# Nanobody design review: Microbacteriaceae 5'-nucleotidase

Target, a 5'-nucleotidase from Microbacteriaceae: MTRILVDLDDTIADWSSRYDSALNRTQGAENIPRSHQHESFDLTTGRTPAEKKIIHAIMAEHSFYAELQPITGAIRALQEMVMDGHEVFLVTSPWVSNPTCASDKLRWVEDHLGTEWSRRTIITSDKTMIRGDVLFDDKGEITGIATPTWTQILVSQPHNRHTEGLVRLRGWFNWREAVMEALK

Starting nanobody, numbered sequentially along the chain: QVQLQQSGGGLVQAGGSLRLSCAASGRTSGILSFGWFRQAPGKEREFVGGIFVLYSLTTYADSVRGRFTISRDDAKATVYLQMNSLKPEDTAVYYCATRDRSTYSPTGEPGYIWGQGTQVTVSS

All structures and outcomes here come from computational prediction, not from measurement.

## CDR1 at the target's M1 and G85

Step 1 makes L32I and S105G in the starting design, the first parent. The binder's L32 rests against the target's M1 and G85, while S105, in CDR3, has no stable contact. With these edits, the binder likely ranks far below the parent. I32 keeps G85 but loses M1, and the binder's new contacts with target V82 and M83 do not compensate. Isoleucine branches closer to the backbone and may fit poorly here, though its effect is not isolated.

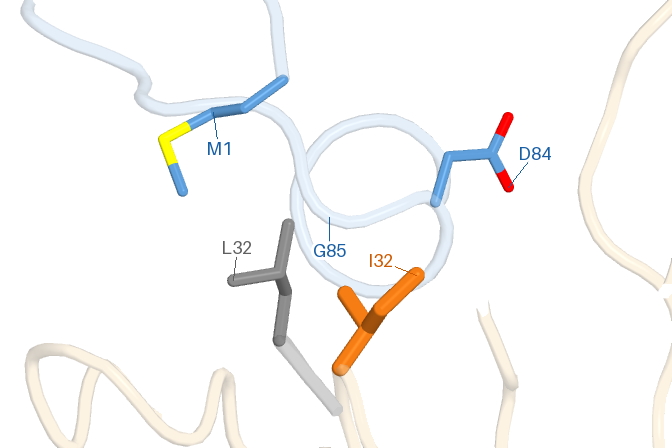
L32I beside the target's M1, D84 and G85, with the old side chain gray, the new one orange and target residues blue. The close-ups each come from a single predicted structure, whose polar contacts are dashed; the description keeps to bonds found in a majority of the models.

Step 2 pairs L32I, again replacing the leucine against target M1 and G85, with D100G at a CDR3 position lacking any lasting contact. The predicted verdict is strongly detrimental. The model cannot place this variant reliably. Isoleucine is the shared suspect, but glycine could also loosen CDR3.

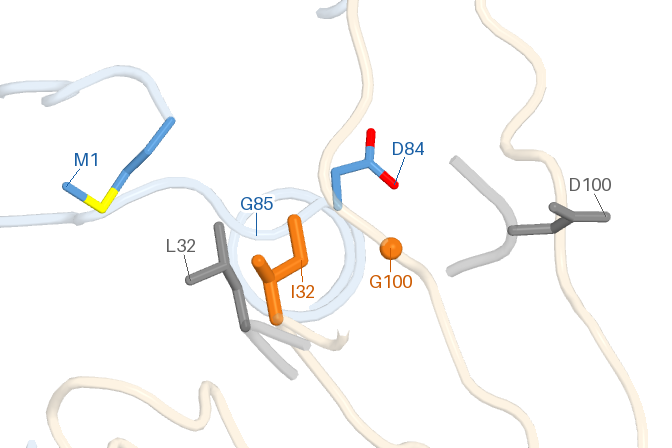
L32I and D100G, with the target's M1, D84 and G85.

## CDR2 and CDR3 around the M83 helix

Step 3 combines Y55P, P110F and Y112R. In CDR2, Y55 lies against the target's E87 and R120 and hydrogen-bonds to R120 through its backbone. In CDR3, P110 grazes target R176 and Y112 leans on target M83. Introduced together, the edits are predicted to impair binding severely. No dependable pose emerges. Proline removes an aromatic ring and a backbone NH, while arginine puts charge beside a methionine, so several causes are plausible.

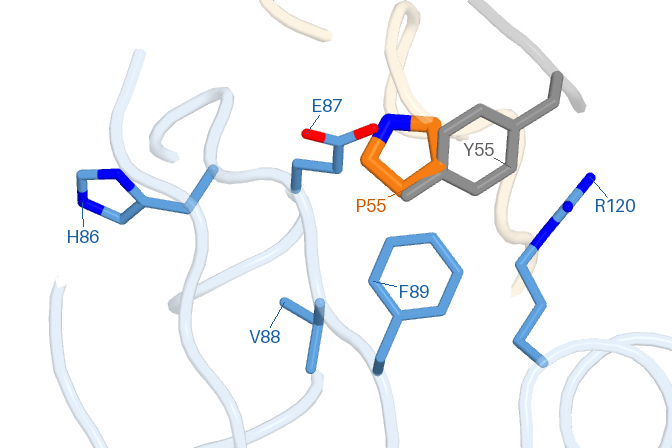
Y55P laid onto the parent's pose, near the target's H86, E87 and R120.

Step 4 introduces T59N and P106W. The binder's T59, in CDR2, meets the target's Q79 and V82, and P106 only brushes target M180. Following these edits, the complex shows greatly impaired predicted binding. Its arrangement is uncertain. Asparagine may be too polar beside V82, or tryptophan may disturb CDR3.

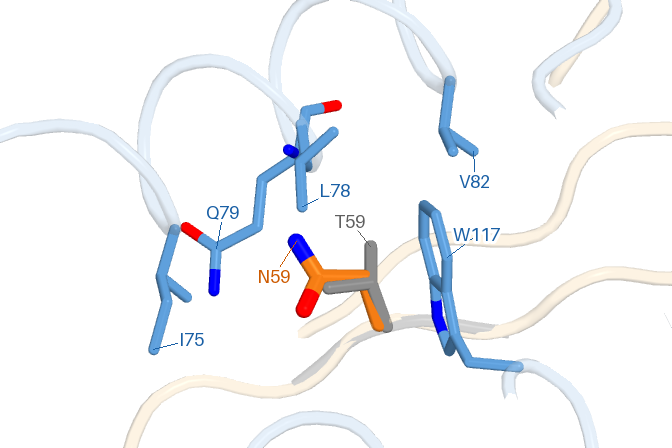
T59N laid onto the parent's pose, among the target's L78, Q79, V82 and W117.

Step 5 makes L54K, Y104E and S105G. The binder's L54, in CDR2, touches target M1, Y104 skims target M180, and S105 has no regular partner. With these edits, the binder likely ranks above the parent, and it becomes the new parent. K54 forms a salt bridge with the target's E87, while E104 and G105 make no stable contacts. The charge pair is the most visible explanation, although the CDR3 edits may contribute.

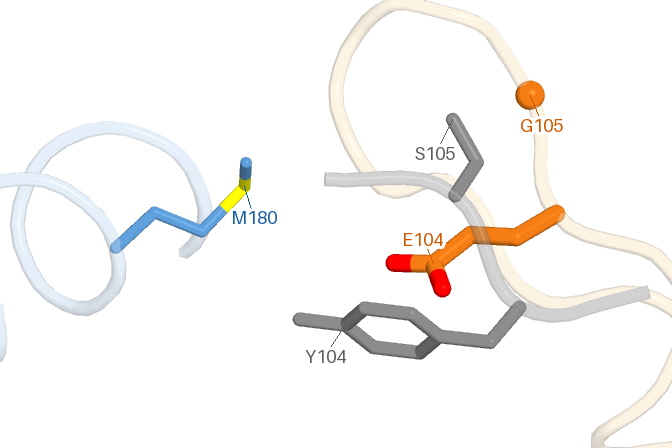
Y104E and S105G, with the target's M180.

Step 6 tries F34I in CDR1 and I51T in CDR2, whose old side chains only graze the target's M83 and V82, respectively. The computed verdict is strongly detrimental. Both new residues remain marginal contacts. The binder's T58 loses its backbone hydrogen bond to target W117, while T59 gains a hydrogen bond to W117 and L57 reaches target V82. These shifts hardly explain so large a drop, and the edits may instead weaken the nanobody's internal support for its loops.

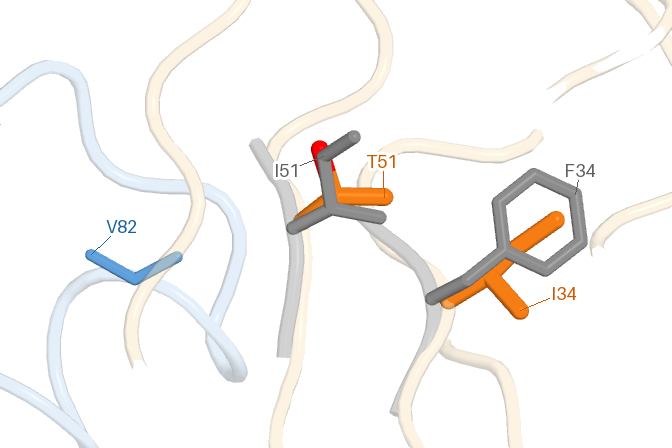
I51T and F34I, with the target's V82.

Step 7 combines K54N, P110L and Y112R. In this parent, K54 pairs with the target's E87, P110 sits against target D84 and R176, and Y112 contacts target M83. Introduced into this binder, the edits are expected to impair binding sharply. The model finds no convincing placement. Losing the salt bridge, the proline's rigidity or the aromatic contact could each matter.

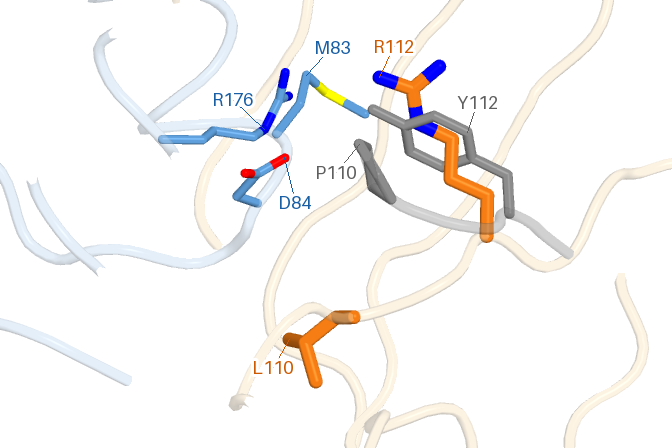
Y112R and P110L laid onto the parent's pose, beside the target's M83, D84 and R176.

## CDR2 between the E87 strand and the W117 helix

Step 8 makes F52Y and Y112R. The binder's F52, in CDR2, spans the target's M1, G85, H86 and E87, and Y112 rests on target M83. Following these edits, modelled binding is much weaker. The pose is again unreliable. Y112R has now appeared in three heavily penalized variants, which casts suspicion on it, but it is never tested alone and the added hydroxyl at 52 could also crowd the site.

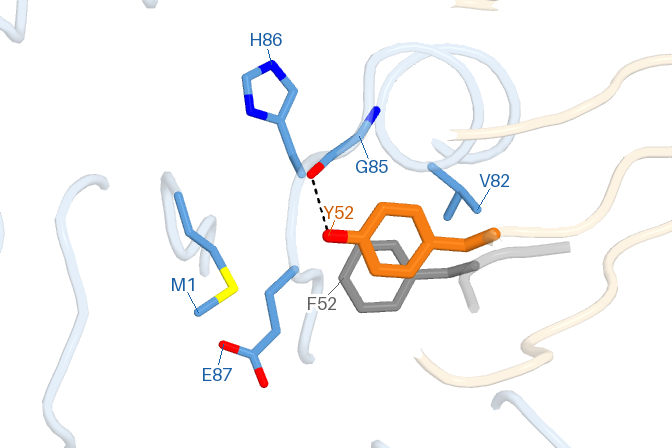
F52Y beside the target's M1, G85, H86 and E87.

Step 9 introduces L57D and T58Y in CDR2. L57 nestles against the target's E116, W117 and R120, and the backbone of T58 hydrogen-bonds to W117. With these edits, the binder likely ranks far below the parent. No trustworthy complex results. Aspartate replaces a hydrophobic contact with a negative charge near E116, a plausible cost, and the bulky tyrosine may add to it.

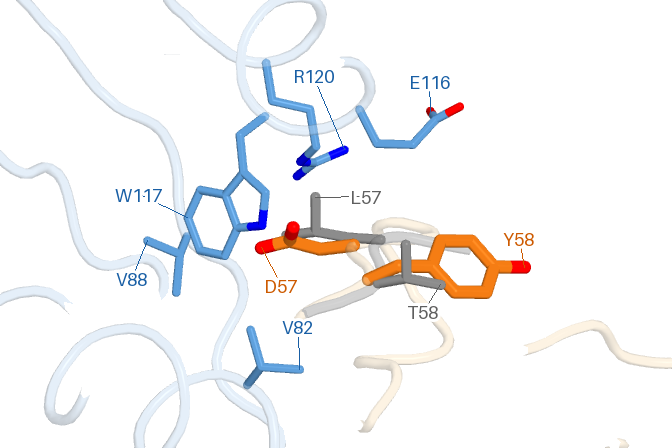
L57D and T58Y laid onto the parent's pose, near the target's E116, W117 and R120.

Step 10 makes G30S and F52S. G30, in CDR1, has no persistent contact, whereas F52 covers the target's M1 and G85 through E87. The predicted verdict is beneficial, and both edits carry forward. S30 stays off the interface and S52 just brushes target V82. The binder's Y55, L57 and R65 gain contacts with target H86, V82 and L113, respectively, while its L32, Y55 and L57 lose target G85, R120 and E116. Removing the ring may let CDR2 settle differently, although G30S could share the credit.

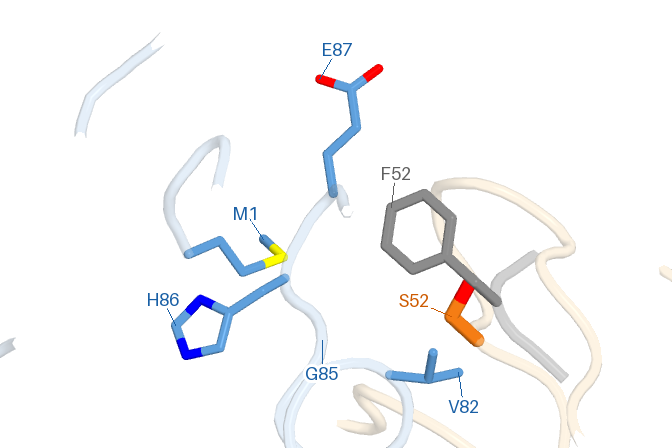
F52S with the target's M1, V82, G85, H86 and E87.

## The target surface around Q79, V82 and M83

Step 11 tries T59V and T107S. T59 touches the target's Q79 and V82, and T107, in CDR3, has no consistent contact. Introduced into this binder, the edits have little effect on predicted binding, so the parent stays. V59 adds target W117, and S107 grazes target M180. Swapping a hydroxyl for a methyl appears tolerated, but may add too little hydrophobic surface to matter.

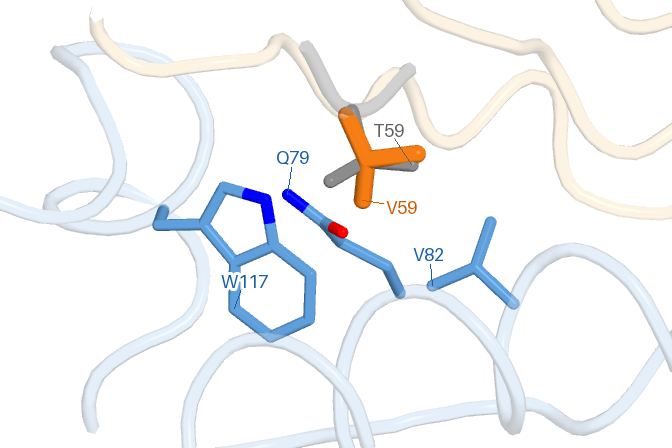
T59V against the target's Q79, V82 and W117.

Step 12 pairs L32T with T59I. L32 now contacts the target's M1 and D84, and T59 still meets Q79 and V82. Following these edits, the complex shows essentially unchanged predicted binding, and neither is kept. T32 retains only M1, while I59 adds target L78 and W117. The binder's L57 reaches target V88 and T58 hydrogen-bonds to target E116, but Y60 loses its backbone bond to Q79. Gains and losses may cancel.

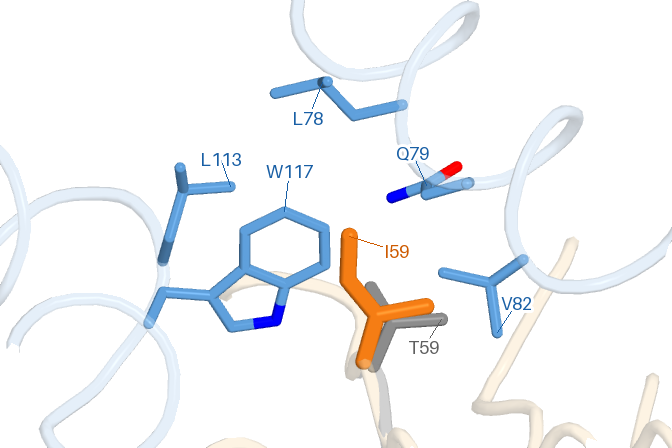
T59I among the target's L78, Q79, V82, L113 and W117.

Step 13 makes S33M in CDR1 and G50V in CDR2. S33 touches the target's M83 and hydrogen-bonds to its backbone, and G50 lies just within reach of the same methionine. With these edits, the binder likely ranks far below the parent. Its position on the target is unresolved. Methionine gives up the serine hydroxyl, and two larger side chains may leave M83 too little room.

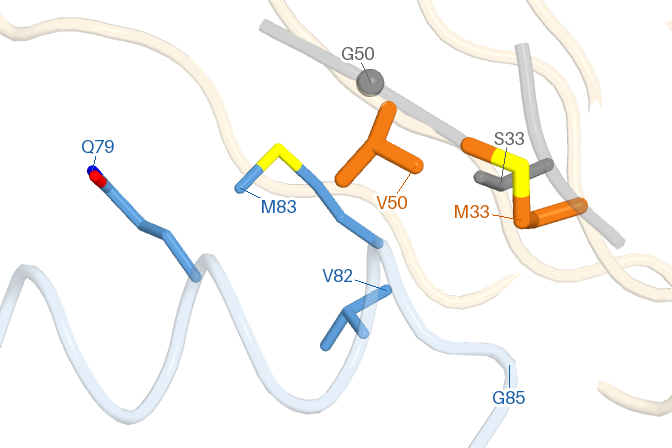
S33M and G50V beside the target's Q79, V82, M83 and G85.

Step 14 combines G35W, K54L and T59N. G35, in CDR1, grazes the target's M83, K54 now rests against target M1, and T59 contacts target Q79 and V82. The computed verdict is strongly detrimental. No reliable pose is found. Tryptophan may not fit in a glycine's space, K54L undoes an inherited edit, and T59N recurs from step 4, so the cause cannot be assigned.

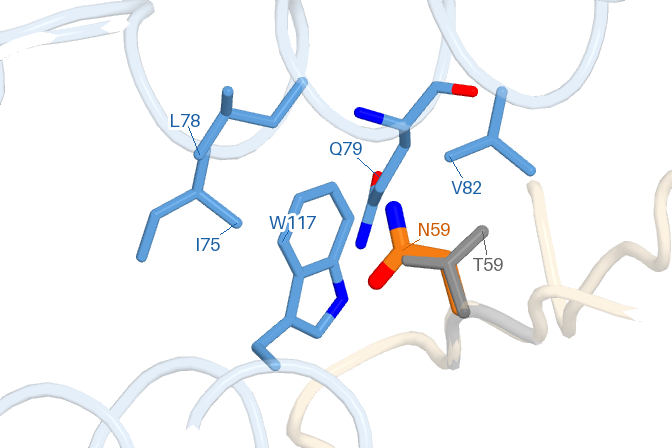
T59N laid onto the parent's pose, near the target's L78, Q79, V82 and W117.

Step 15 introduces G50A and T59L. G50 makes only glancing contact with the target's M83, and T59 lies against Q79 and V82. Introduced together, the edits improve predicted binding, and both are kept. A50 now sits against M83, and L59 reaches target L78, Q79, V82, L113 and W117. As in step 12, the binder's L57 gains V88, T58 bonds to E116 and Y60 loses its bond to Q79. The binder's F47 also leaves M83, and R65 stops resting against target H112. Leucine may fill this hydrophobic patch better than valine or isoleucine, and alanine may fit where valine is too large, but neither edit is isolated.

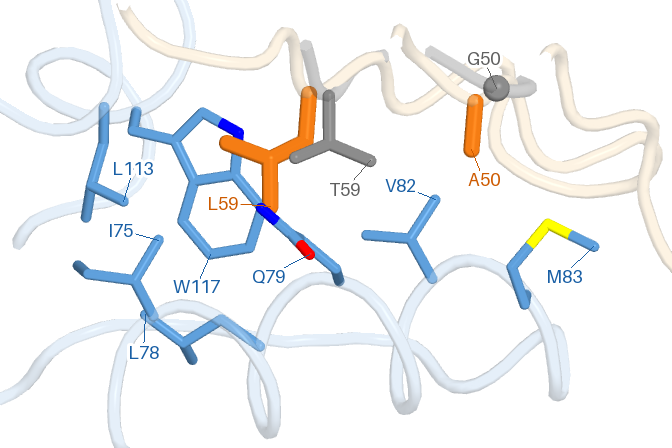
T59L and G50A with the target's L78, Q79, V82, M83, L113 and W117.

## What this target wants

The best design comes from step 15. It carries G30S, G50A, F52S, L54K, T59L, Y104E and S105G, has a confidently modelled interface, and is predicted to bind far better than the start.

Final sequence: QVQLQQSGGGLVQAGGSLRLSCAASGRTSSILSFGWFRQAPGKEREFVGAISVKYSLTLYADSVRGRFTISRDDAKATVYLQMNSLKPEDTAVYYCATRDRSTEGPTGEPGYIWGQGTQVTVSS

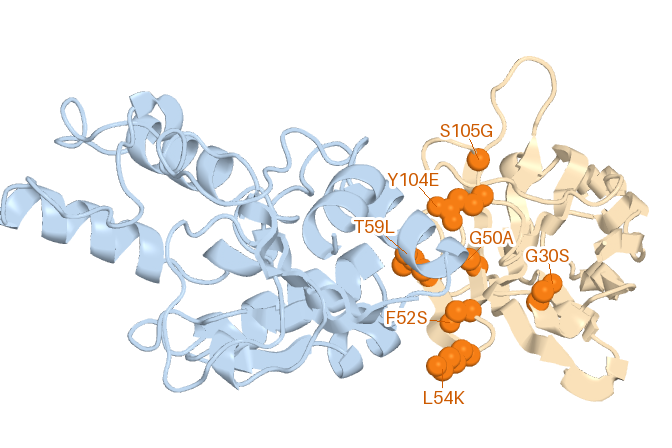
The whole final complex, with the target pale blue, the binder pale orange and side chains that differ from the start as orange spheres.

The predictions favor hydrophobic CDR2 side chains, leucine at binder positions 57 and 59, against the target's L78, V82, V88, L113 and W117. Around target M83, they favor small residues at binder positions 33 and 50, keeping the S33 hydrogen bond, with tyrosine at 112.

The favored design also holds polar anchors: binder T58 bonds to target E116 and W117, framework R65 bonds to the backbone of target D111 and H112, and R99 forms a salt bridge with target D84, despite lying near the positive R176. Binder Y55 covers target H86 and E87, and position 52 does well as serine. Binder L32 and K54 both contact target M1, and the earlier salt bridge from K54 to E87 is absent from the final model.

The predictions disfavor variants with added bulk at binder positions 33 or 35, valine at 50, isoleucine at 32, proline at 55, aspartate at 57, asparagine at 59, arginine at 112, or the F34I and I51T pair. All were tested alongside other edits, so each individual warning remains an inference.